# An antibody Fv against a bacterial sulfurtransferase

The target is a bacterial sulfurtransferase. The site addressed here is largely helical and rich in charged and polar side chains.

Target sequence: MHTHPAVDKEGYLRELADWNEEVAEYLAQQENIKLNASHWEVINLLRNFYRRHQASPATRALINLVKRELGTKKGRSVYLMKLFRGSPAKTANKIAGLPKPDNCI

Starting antibody Fv: VH: QVQLQESGPGLVKPSETLSLTCTVSGFSISRHNWHWVRQAPGKGLEWLGVIFSNGKTNYNTPFTSRLTISVDTSKNQFSLKLSSVTAADTAVYYCARLISLDDTHWGQGTLVTVSS VL: EIVLTQSPDFQSVTPKEKVTITCRASQSVLRFFHWYQQKPDQSPKLLIKHATTLESGIPSRFSGSGSGTDFTLTINSLEAEDAATYYCQQDFSLPFTFGQGTKLEIK

Backbone model:
Amino acid sequence: MHTHPAVDKEGYLRELADWNEEVAEYLAQQENIKLNASHWEVINLLRNFYRRHQASPATRALINLVKRELGTKKGRSVYLMKLFRGSPAKTANKIAGLPKPDNCI
Amino acid sequence: QVQLQESGPGLVKPSETLSLTCTVSGFSISRHNWHWVRQAPGKGLEWLGVIFSNGKTNYNTPFTSRLTISVDTSKNQFSLKLSSVTAADTAVYYCARLISLDDTHWGQGTLVTVSS
Amino acid sequence: EIVLTQSPDFQSVTPKEKVTITCRASQSVLRFFHWYQQKPDQSPKLLIKHATTLESGIPSRFSGSGSGTDFTLTINSLEAEDAATYYCQQDFSLPFTFGQGTKLEIK
């Protein structure tokens, strides 16, 4: 009993309240990503950031957030690209069920 | 230099609406989140709520039915309305930009007394 | 709602002594945790952001430590101007909350 979540033309979730862990796995599958614990700790930070700021962090904000909370080894562009591929901020926010990032905040 | 300044009546009668405005200078009010915090005399700090840059609000649970926070971008101001006040609402009211990535700014605070 | 509990509520301290104030969160706030100083008739002033980062312009005698649920503010050599009330604050989840405050006085 699974339905595909409603997404926009770029693959972002249309209704943020529809998100759950199964939806995250589906969104990640569309990006050819199998979620593991390393993905989930970043996804959880992103969702917390959104709840606190009502904005999706762009690349610099994401790197700084991960560096502060998960350490300098993980707070690097190369590490995040390994997890979320070439556009890590866009891909990670998409999988986290959050709006497309911009430089607001 | 960034400044926040609260303004509004210092005395409000019980059952009426407390209304305050925060004027922001040195900084555009757009693209930031703006908070109200209060402190009853001799008591601690109490977070009241926030208006986000996207226009959404979040209010602390005891205030959800009485509190409205709004923004006027043309005047670079945000405001607080607290309806049906009692003596328990007597406090110093602060407007603030609470911590984001790098910065925090607080107004000077304004005392509002609720008294007949 | 995340409750922050400070200890002690009040402390009378001799100048030059080391002062430690603790704050415990009812659930993990990671490092979304800050310390403020407030002197009478003034706004709160940020001392420490993100648990351990000293705010610009704050004397190096102040330091913060901890993450998760247990946090400490330390003043290594108390100065007379440090007499104030100190508040912890979390911004991990809404509603944002403050500790009840710790008042420091000089003996």

All structures and changes in binding described here are computed, not measured. Numbering is sequential along each chain. Antibody residues are marked heavy-chain or light-chain, and the parent is the best design at the time a mutant is made.

In the starting model, heavy-chain F52 rests against target H53 and Q54. Light-chain F32 lies against target R52, L65 and E69, and light-chain H50 against target R68. The backbones of light-chain R31, D91 and F92 form hydrogen bonds with target E69, R52 and N48, respectively.

## The surface around target R52, H53 and Q54

When the heavy chain receives N to Y at position 33 and S to G at position 100, predicted affinity falls sharply. In the parent, heavy-chain N33 grazes target R52 and H53, and heavy-chain S100 grazes H53. The mutant cannot be placed reliably on the target. Tyrosine may crowd the site, or glycine may loosen CDR-H3.

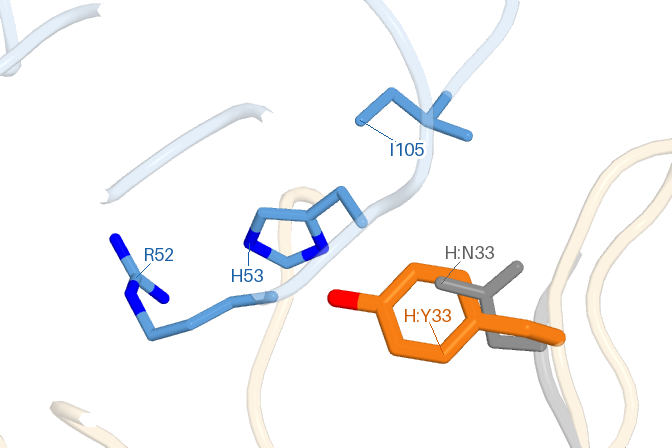
Heavy-chain N to Y at position 33, overlaid on the parent's pose, with the old side chain gray, the new one orange and target R52, H53 and I105 blue. In every panel, a dashed line is a polar contact in that particular model; some don't hold up in repeat predictions, and the text doesn't count them.

Following light-chain F to K at position 32 and D to W at position 91, the modelled complex is far less stable. The original residues both meet target R52, through the ring and the backbone respectively, and the mutant's contacts are uncertain. Lysine may be repelled by that arginine, while tryptophan replaces a small acid with considerable bulk.

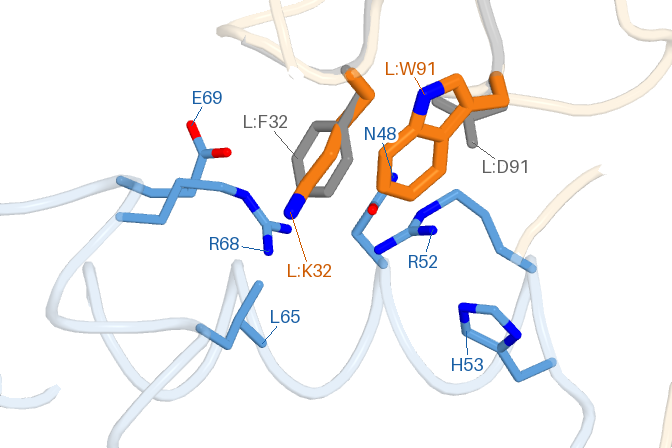
Light-chain F to K at position 32 and D to W at position 91, overlaid on the parent's pose near target R52, L65 and E69.

The mutant with heavy-chain N to S at position 54 loses much of its predicted affinity. This CDR-H2 asparagine only brushes target Q54, and the serine version has no dependable bound structure. So slight a contact does not explain so large a loss.

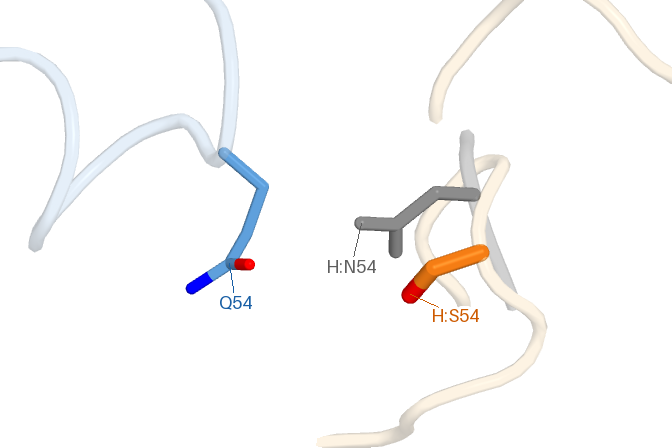
Heavy-chain N to S at position 54, beside target Q54.

Swapping heavy-chain N to Q at position 33 and F to Y at position 52 greatly weakens predicted binding. Both parent residues lie by target H53, and both swaps lengthen a side chain while keeping similar chemistry. Space may be tight here, although the mutant's geometry is too uncertain to show a clash.

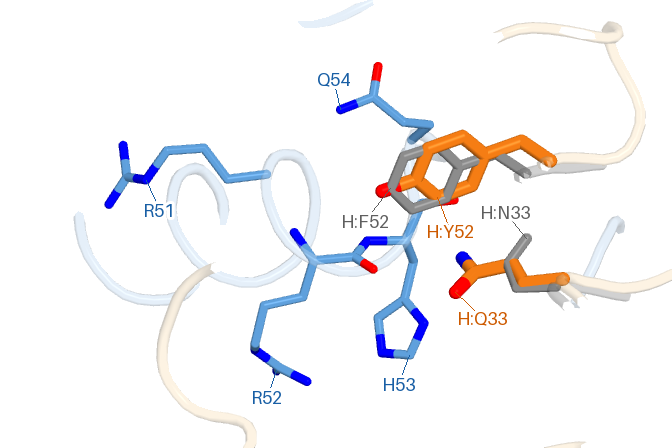
Heavy-chain N to Q at position 33 and F to Y at position 52, overlaid on the parent's pose near target R51 through Q54.

## The aromatic contacts and their neighbours

Put simply, light-chain L to G at position 30 with F to Y at position 32 is predicted to make the antibody stick less tightly. The leucine skims target L45 and E69, while the phenylalanine lies against target R52, L65 and E69. The new contacts are unresolved. Glycine may make CDR-L1 more flexible, or the tyrosine hydroxyl may fit poorly.

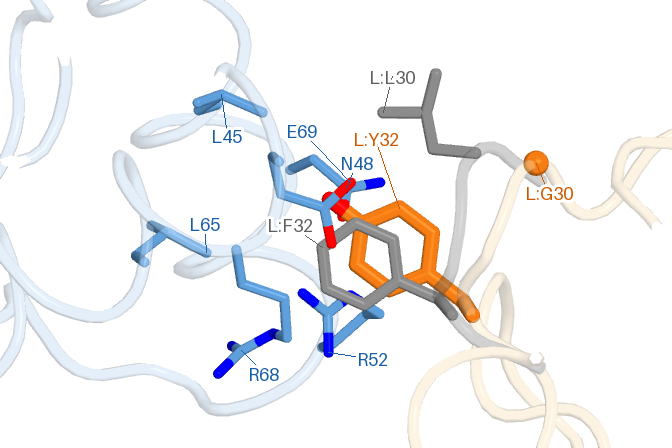
Light-chain L to G at position 30 and F to Y at position 32, near target L45, R52, L65 and E69.

For heavy-chain F to D at position 52 with light-chain D to Q at position 91, the computed outcome against the parent is a large loss. No clear binding mode emerges. Aspartate cannot supply the broad face that phenylalanine presents to target H53 and Q54, and the light-chain swap removes a negative charge near target R52. Either could matter.

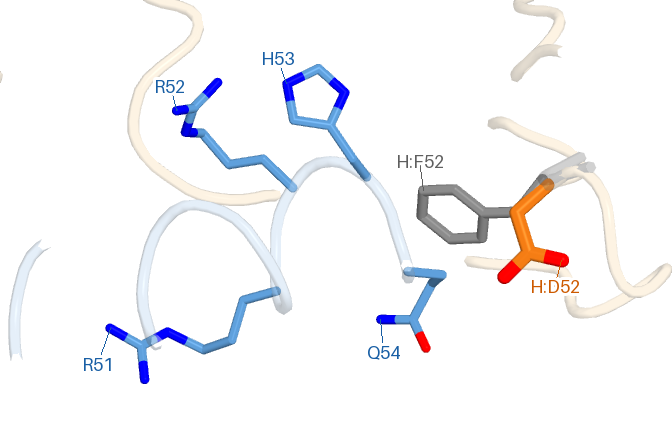
Heavy-chain F to D at position 52, overlaid on the parent's pose near target R51 through Q54.

When F to D at position 52 and S to Y at position 53 enter the heavy chain, predicted affinity drops steeply. The serine has no lasting target contact, and the mutant's placement is uncertain. A ring next door apparently cannot replace the one taken from target H53 and Q54.

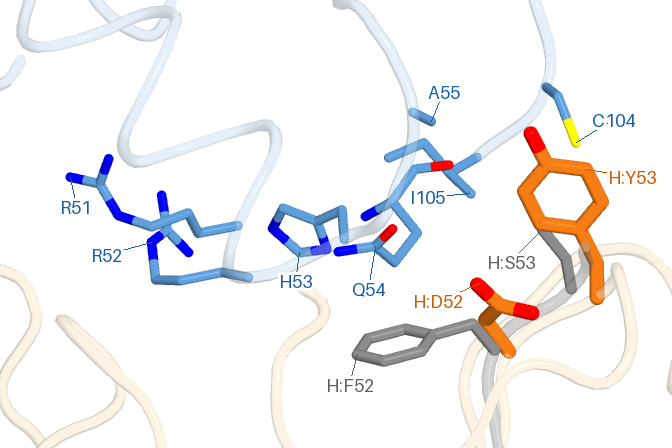
Heavy-chain F to D at position 52 and S to Y at position 53, overlaid on the parent's pose near target H53, Q54, C104 and I105.

After heavy-chain L to W at position 101 and light-chain D to W at position 91, the predicted complex is much less stable. The parent's leucine just reaches target A61, and its aspartate bonds through the backbone to target R52. The indole rings may be too bulky, but there is no trustworthy bound model to confirm this.

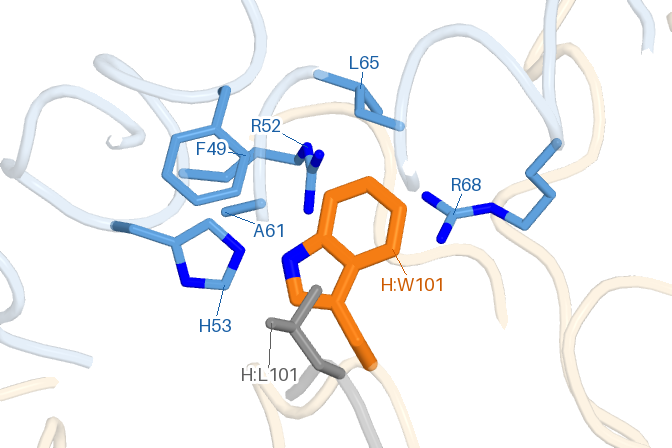
Heavy-chain L to W at position 101, overlaid on the parent's pose near target A61, L65 and R68.

## The contacts along target N48 and L65

The mutant carrying light-chain F to Y at both positions 32 and 92 loses predicted affinity. One hydroxyl is added to the ring beside target L65 and the other to the ring beside target N48. Burying a hydroxyl without a partner can be costly, but the new contacts are uncertain and this pair does not show which swap is responsible.

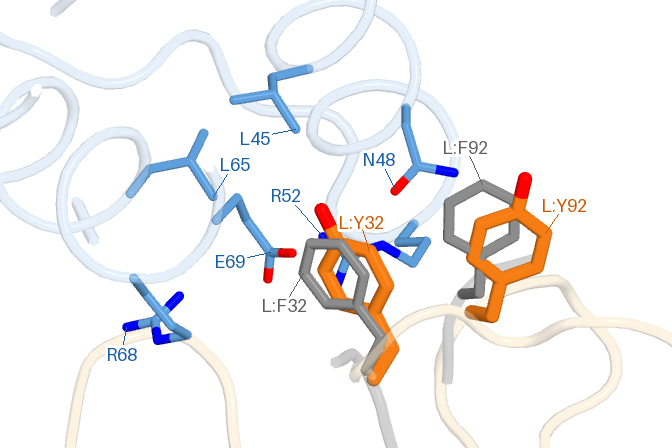
Light-chain F to Y at positions 32 and 92, near target N48, R52, L65 and E69.

Heavy-chain L to E at position 101 with light-chain F to Y at position 92 greatly strengthens predicted binding, and this mutant becomes the parent. The tyrosine keeps both the packing and the backbone hydrogen bond with target N48. The glutamate makes no persistent contact in this model, whereas leucine grazed target A61, and the backbone bond from light-chain D91 to target R52 disappears.

These contacts do not explain the gain. An added negative charge may suit an arginine-rich site, but neither swap can be credited alone.

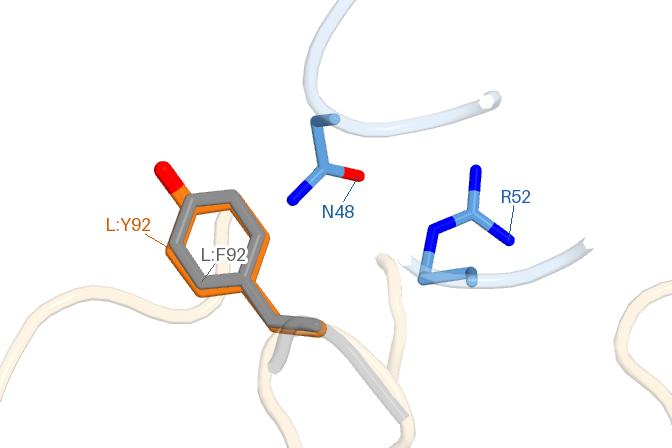
Light-chain F to Y at position 92, beside target N48 and R52.

In plain terms, heavy-chain K to Y at position 56 with light-chain F to R at position 32 is expected to make the antibody hold far less tightly. The lysine only skims target Q54, whereas the phenylalanine is seated against target R52, L65 and E69. The mutant's arrangement is unresolved. Arginine could in principle pair with target E69, but repulsion from target R52 and R68 may outweigh that.

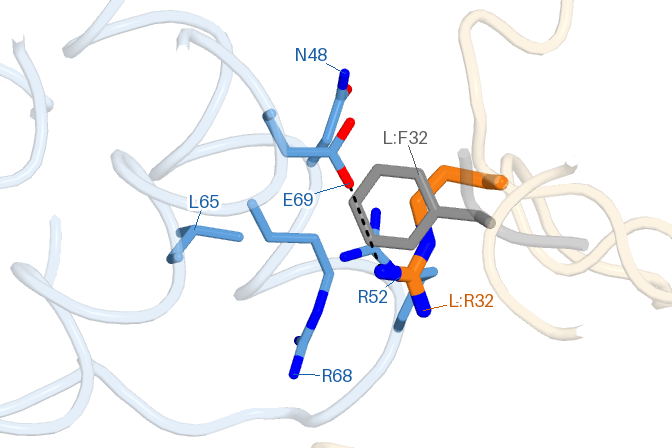
Light-chain F to R at position 32, near target R52, L65, R68 and E69.

For light-chain F to Y at position 32 alone, the predicted result relative to the parent is a large loss. The ring's contacts with target R52, L65 and E69 give way to an uncertain fit. Only a hydroxyl has been added, which suggests that this spot lacks room or a partner for it. The same swap may have contributed to the earlier losses that included it.

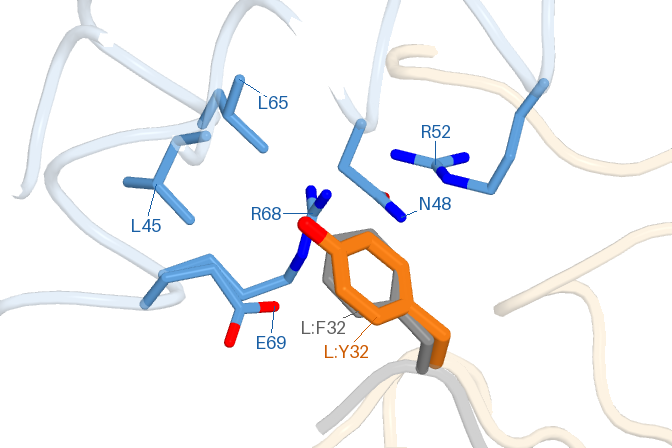
Light-chain F to Y at position 32, near target L45, R52, L65 and E69.

With heavy-chain L to P at position 98 and light-chain Y to L at position 92 in place, computed affinity falls a long way. The heavy-chain leucine has no regular target contact, but proline could distort CDR-H3. The light-chain swap removes the ring lying against target N48. The mutant has no reliable placement, and the two effects cannot be separated.

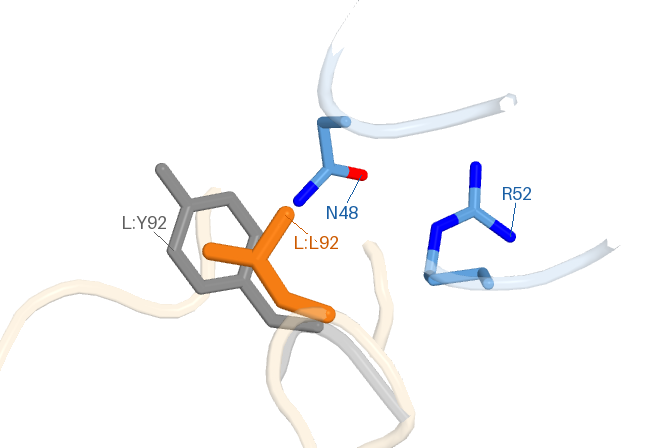
Light-chain Y to L at position 92, overlaid on the parent's pose beside target N48 and R52.

## CDR-H2 at the end of the target helix

Following heavy-chain F to Y at position 52, the modelled complex is far less stable. In the parent, the ring lies across target R52, H53 and Q54, where a helix gives way to a loop. The tyrosine's contacts cannot be assigned, but this lone swap points to a poorly tolerated hydroxyl.

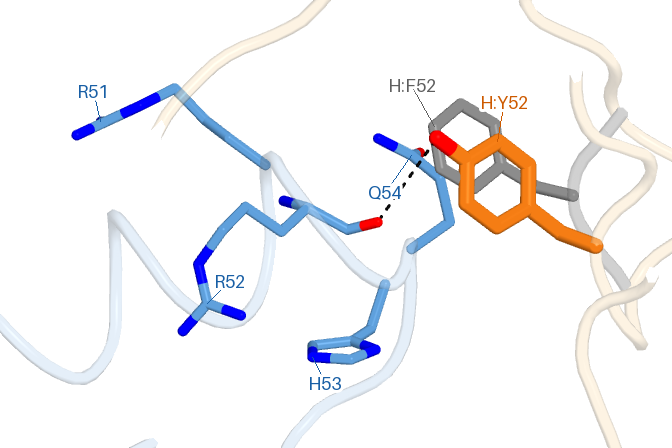
Heavy-chain F to Y at position 52, beside target R51 through Q54.

The mutant combining heavy-chain F to H at position 52 with light-chain R to N at position 31 loses a great deal of predicted affinity. Its bound geometry is unclear. Histidine offers target R52, H53 and Q54 a smaller, more polar ring. Asparagine could in principle keep the backbone bond to target E69, so histidine is the likelier cause, though it is not tested alone.

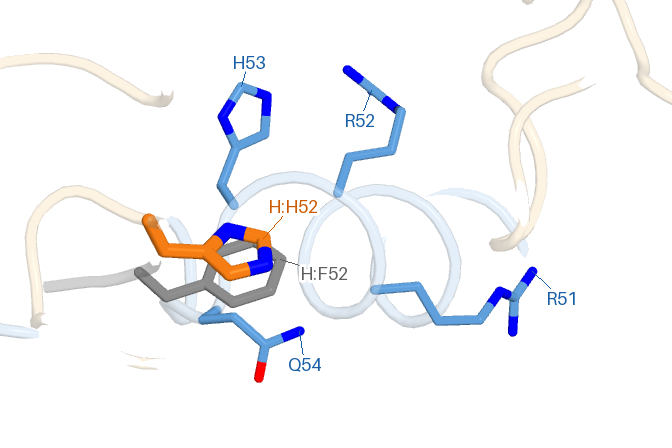
Heavy-chain F to H at position 52, beside target R51 through Q54.

Heavy-chain F to W at position 52 severely weakens predicted binding. Tryptophan remains aromatic but finds no convincing fit in place of the phenylalanine against target R52, H53 and Q54. Taken with the tyrosine, histidine and aspartate mutants, this suggests that both size and nonpolar character matter here.

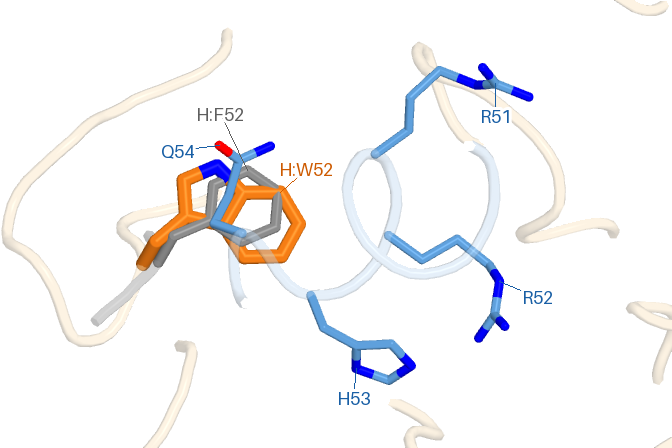
Heavy-chain F to W at position 52, beside target R51 through Q54.

## CDR-L1 and target E69

Simply stated, light-chain R to S at position 31 is predicted to make the antibody stick more tightly, and this mutant becomes the parent. Arginine bonds to target E69 through its backbone alone. Serine keeps that bond and adds a side-chain hydrogen bond to the same residue. Its short hydroxyl seems well placed for the glutamate, and removing a positive charge near target R68 may also help.

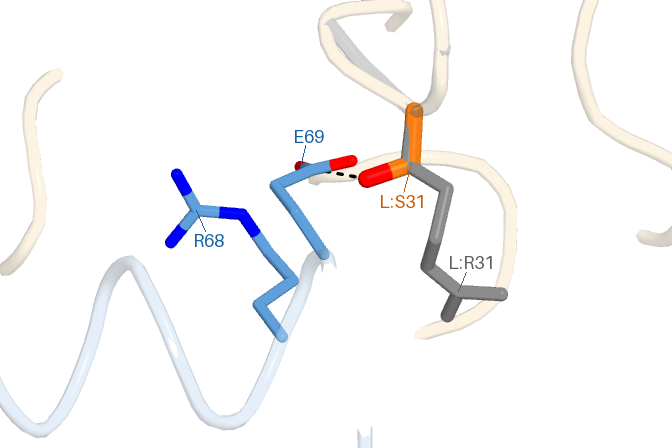
Light-chain R to S at position 31, beside target R68 and E69.

For light-chain V to I at position 29, the computed outcome against the parent is a wash, and the swap is not kept. Neither side chain stays in contact with the target, so the extra carbon is probably accommodated within the antibody.

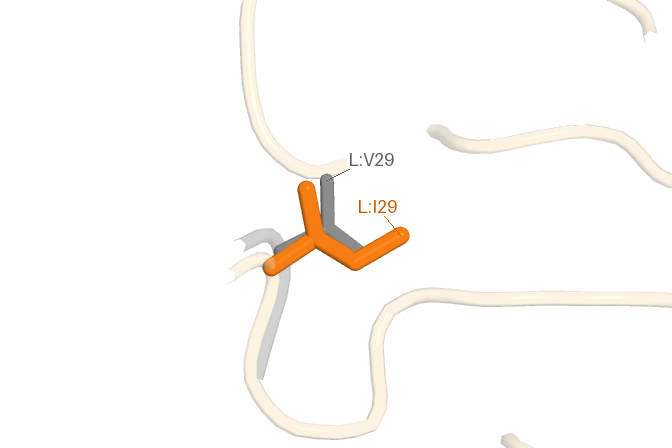
Light-chain V to I at position 29, with no target residue near enough to draw.

## The interface as a whole

The best design carries heavy-chain L to E at position 101, light-chain F to Y at position 92 and light-chain R to S at position 31. Its predicted binding is far better than that of the starting Fv, and its interface is modelled with confidence. In this model, heavy-chain E101 forms a salt bridge with target R68, a contact not seen when the swap first appears. Heavy-chain N33 also forms a hydrogen bond with the backbone of target H53.

Final sequence: VH: QVQLQESGPGLVKPSETLSLTCTVSGFSISRHNWHWVRQAPGKGLEWLGVIFSNGKTNYNTPFTSRLTISVDTSKNQFSLKLSSVTAADTAVYYCARLISEDDTHWGQGTLVTVSS VL: EIVLTQSPDFQSVTPKEKVTITCRASQSVLSFFHWYQQKPDQSPKLLIKHATTLESGIPSRFSGSGSGTDFTLTINSLEAEDAATYYCQQDYSLPFTFGQGTKLEIK

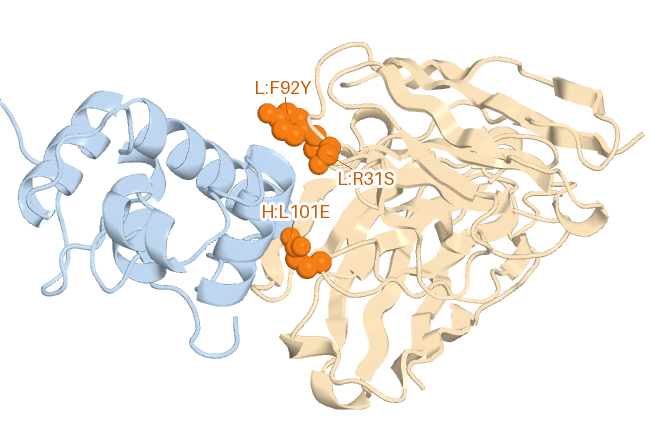
The final complex, with the target pale blue, the antibody pale orange and the side chains that differ from the start as orange spheres.

The predictions favor phenylalanine at heavy-chain position 52, against target R52, H53 and Q54, and at light-chain position 32, against target R52, L65 and E69. Around these rings they favor a small hydrogen-bonding serine at light-chain position 31 and, as a pair, glutamate at heavy-chain position 101 near target R68 and tyrosine at light-chain position 92 against target N48. Heavy-chain N33 and N54 are best retained. Light-chain H50 also meets target R68, but no alternative is tested.

The predictions argue against adding a hydroxyl, a charge or extra bulk at either phenylalanine position. Replacing light-chain D91 or putting glycine or proline into CDR-H3, or glycine into CDR-L1, also accompanies losses, though only in paired swaps. Overall, the models favor keeping those two plain aromatic rings and matching the polar groups around them to the target's charges.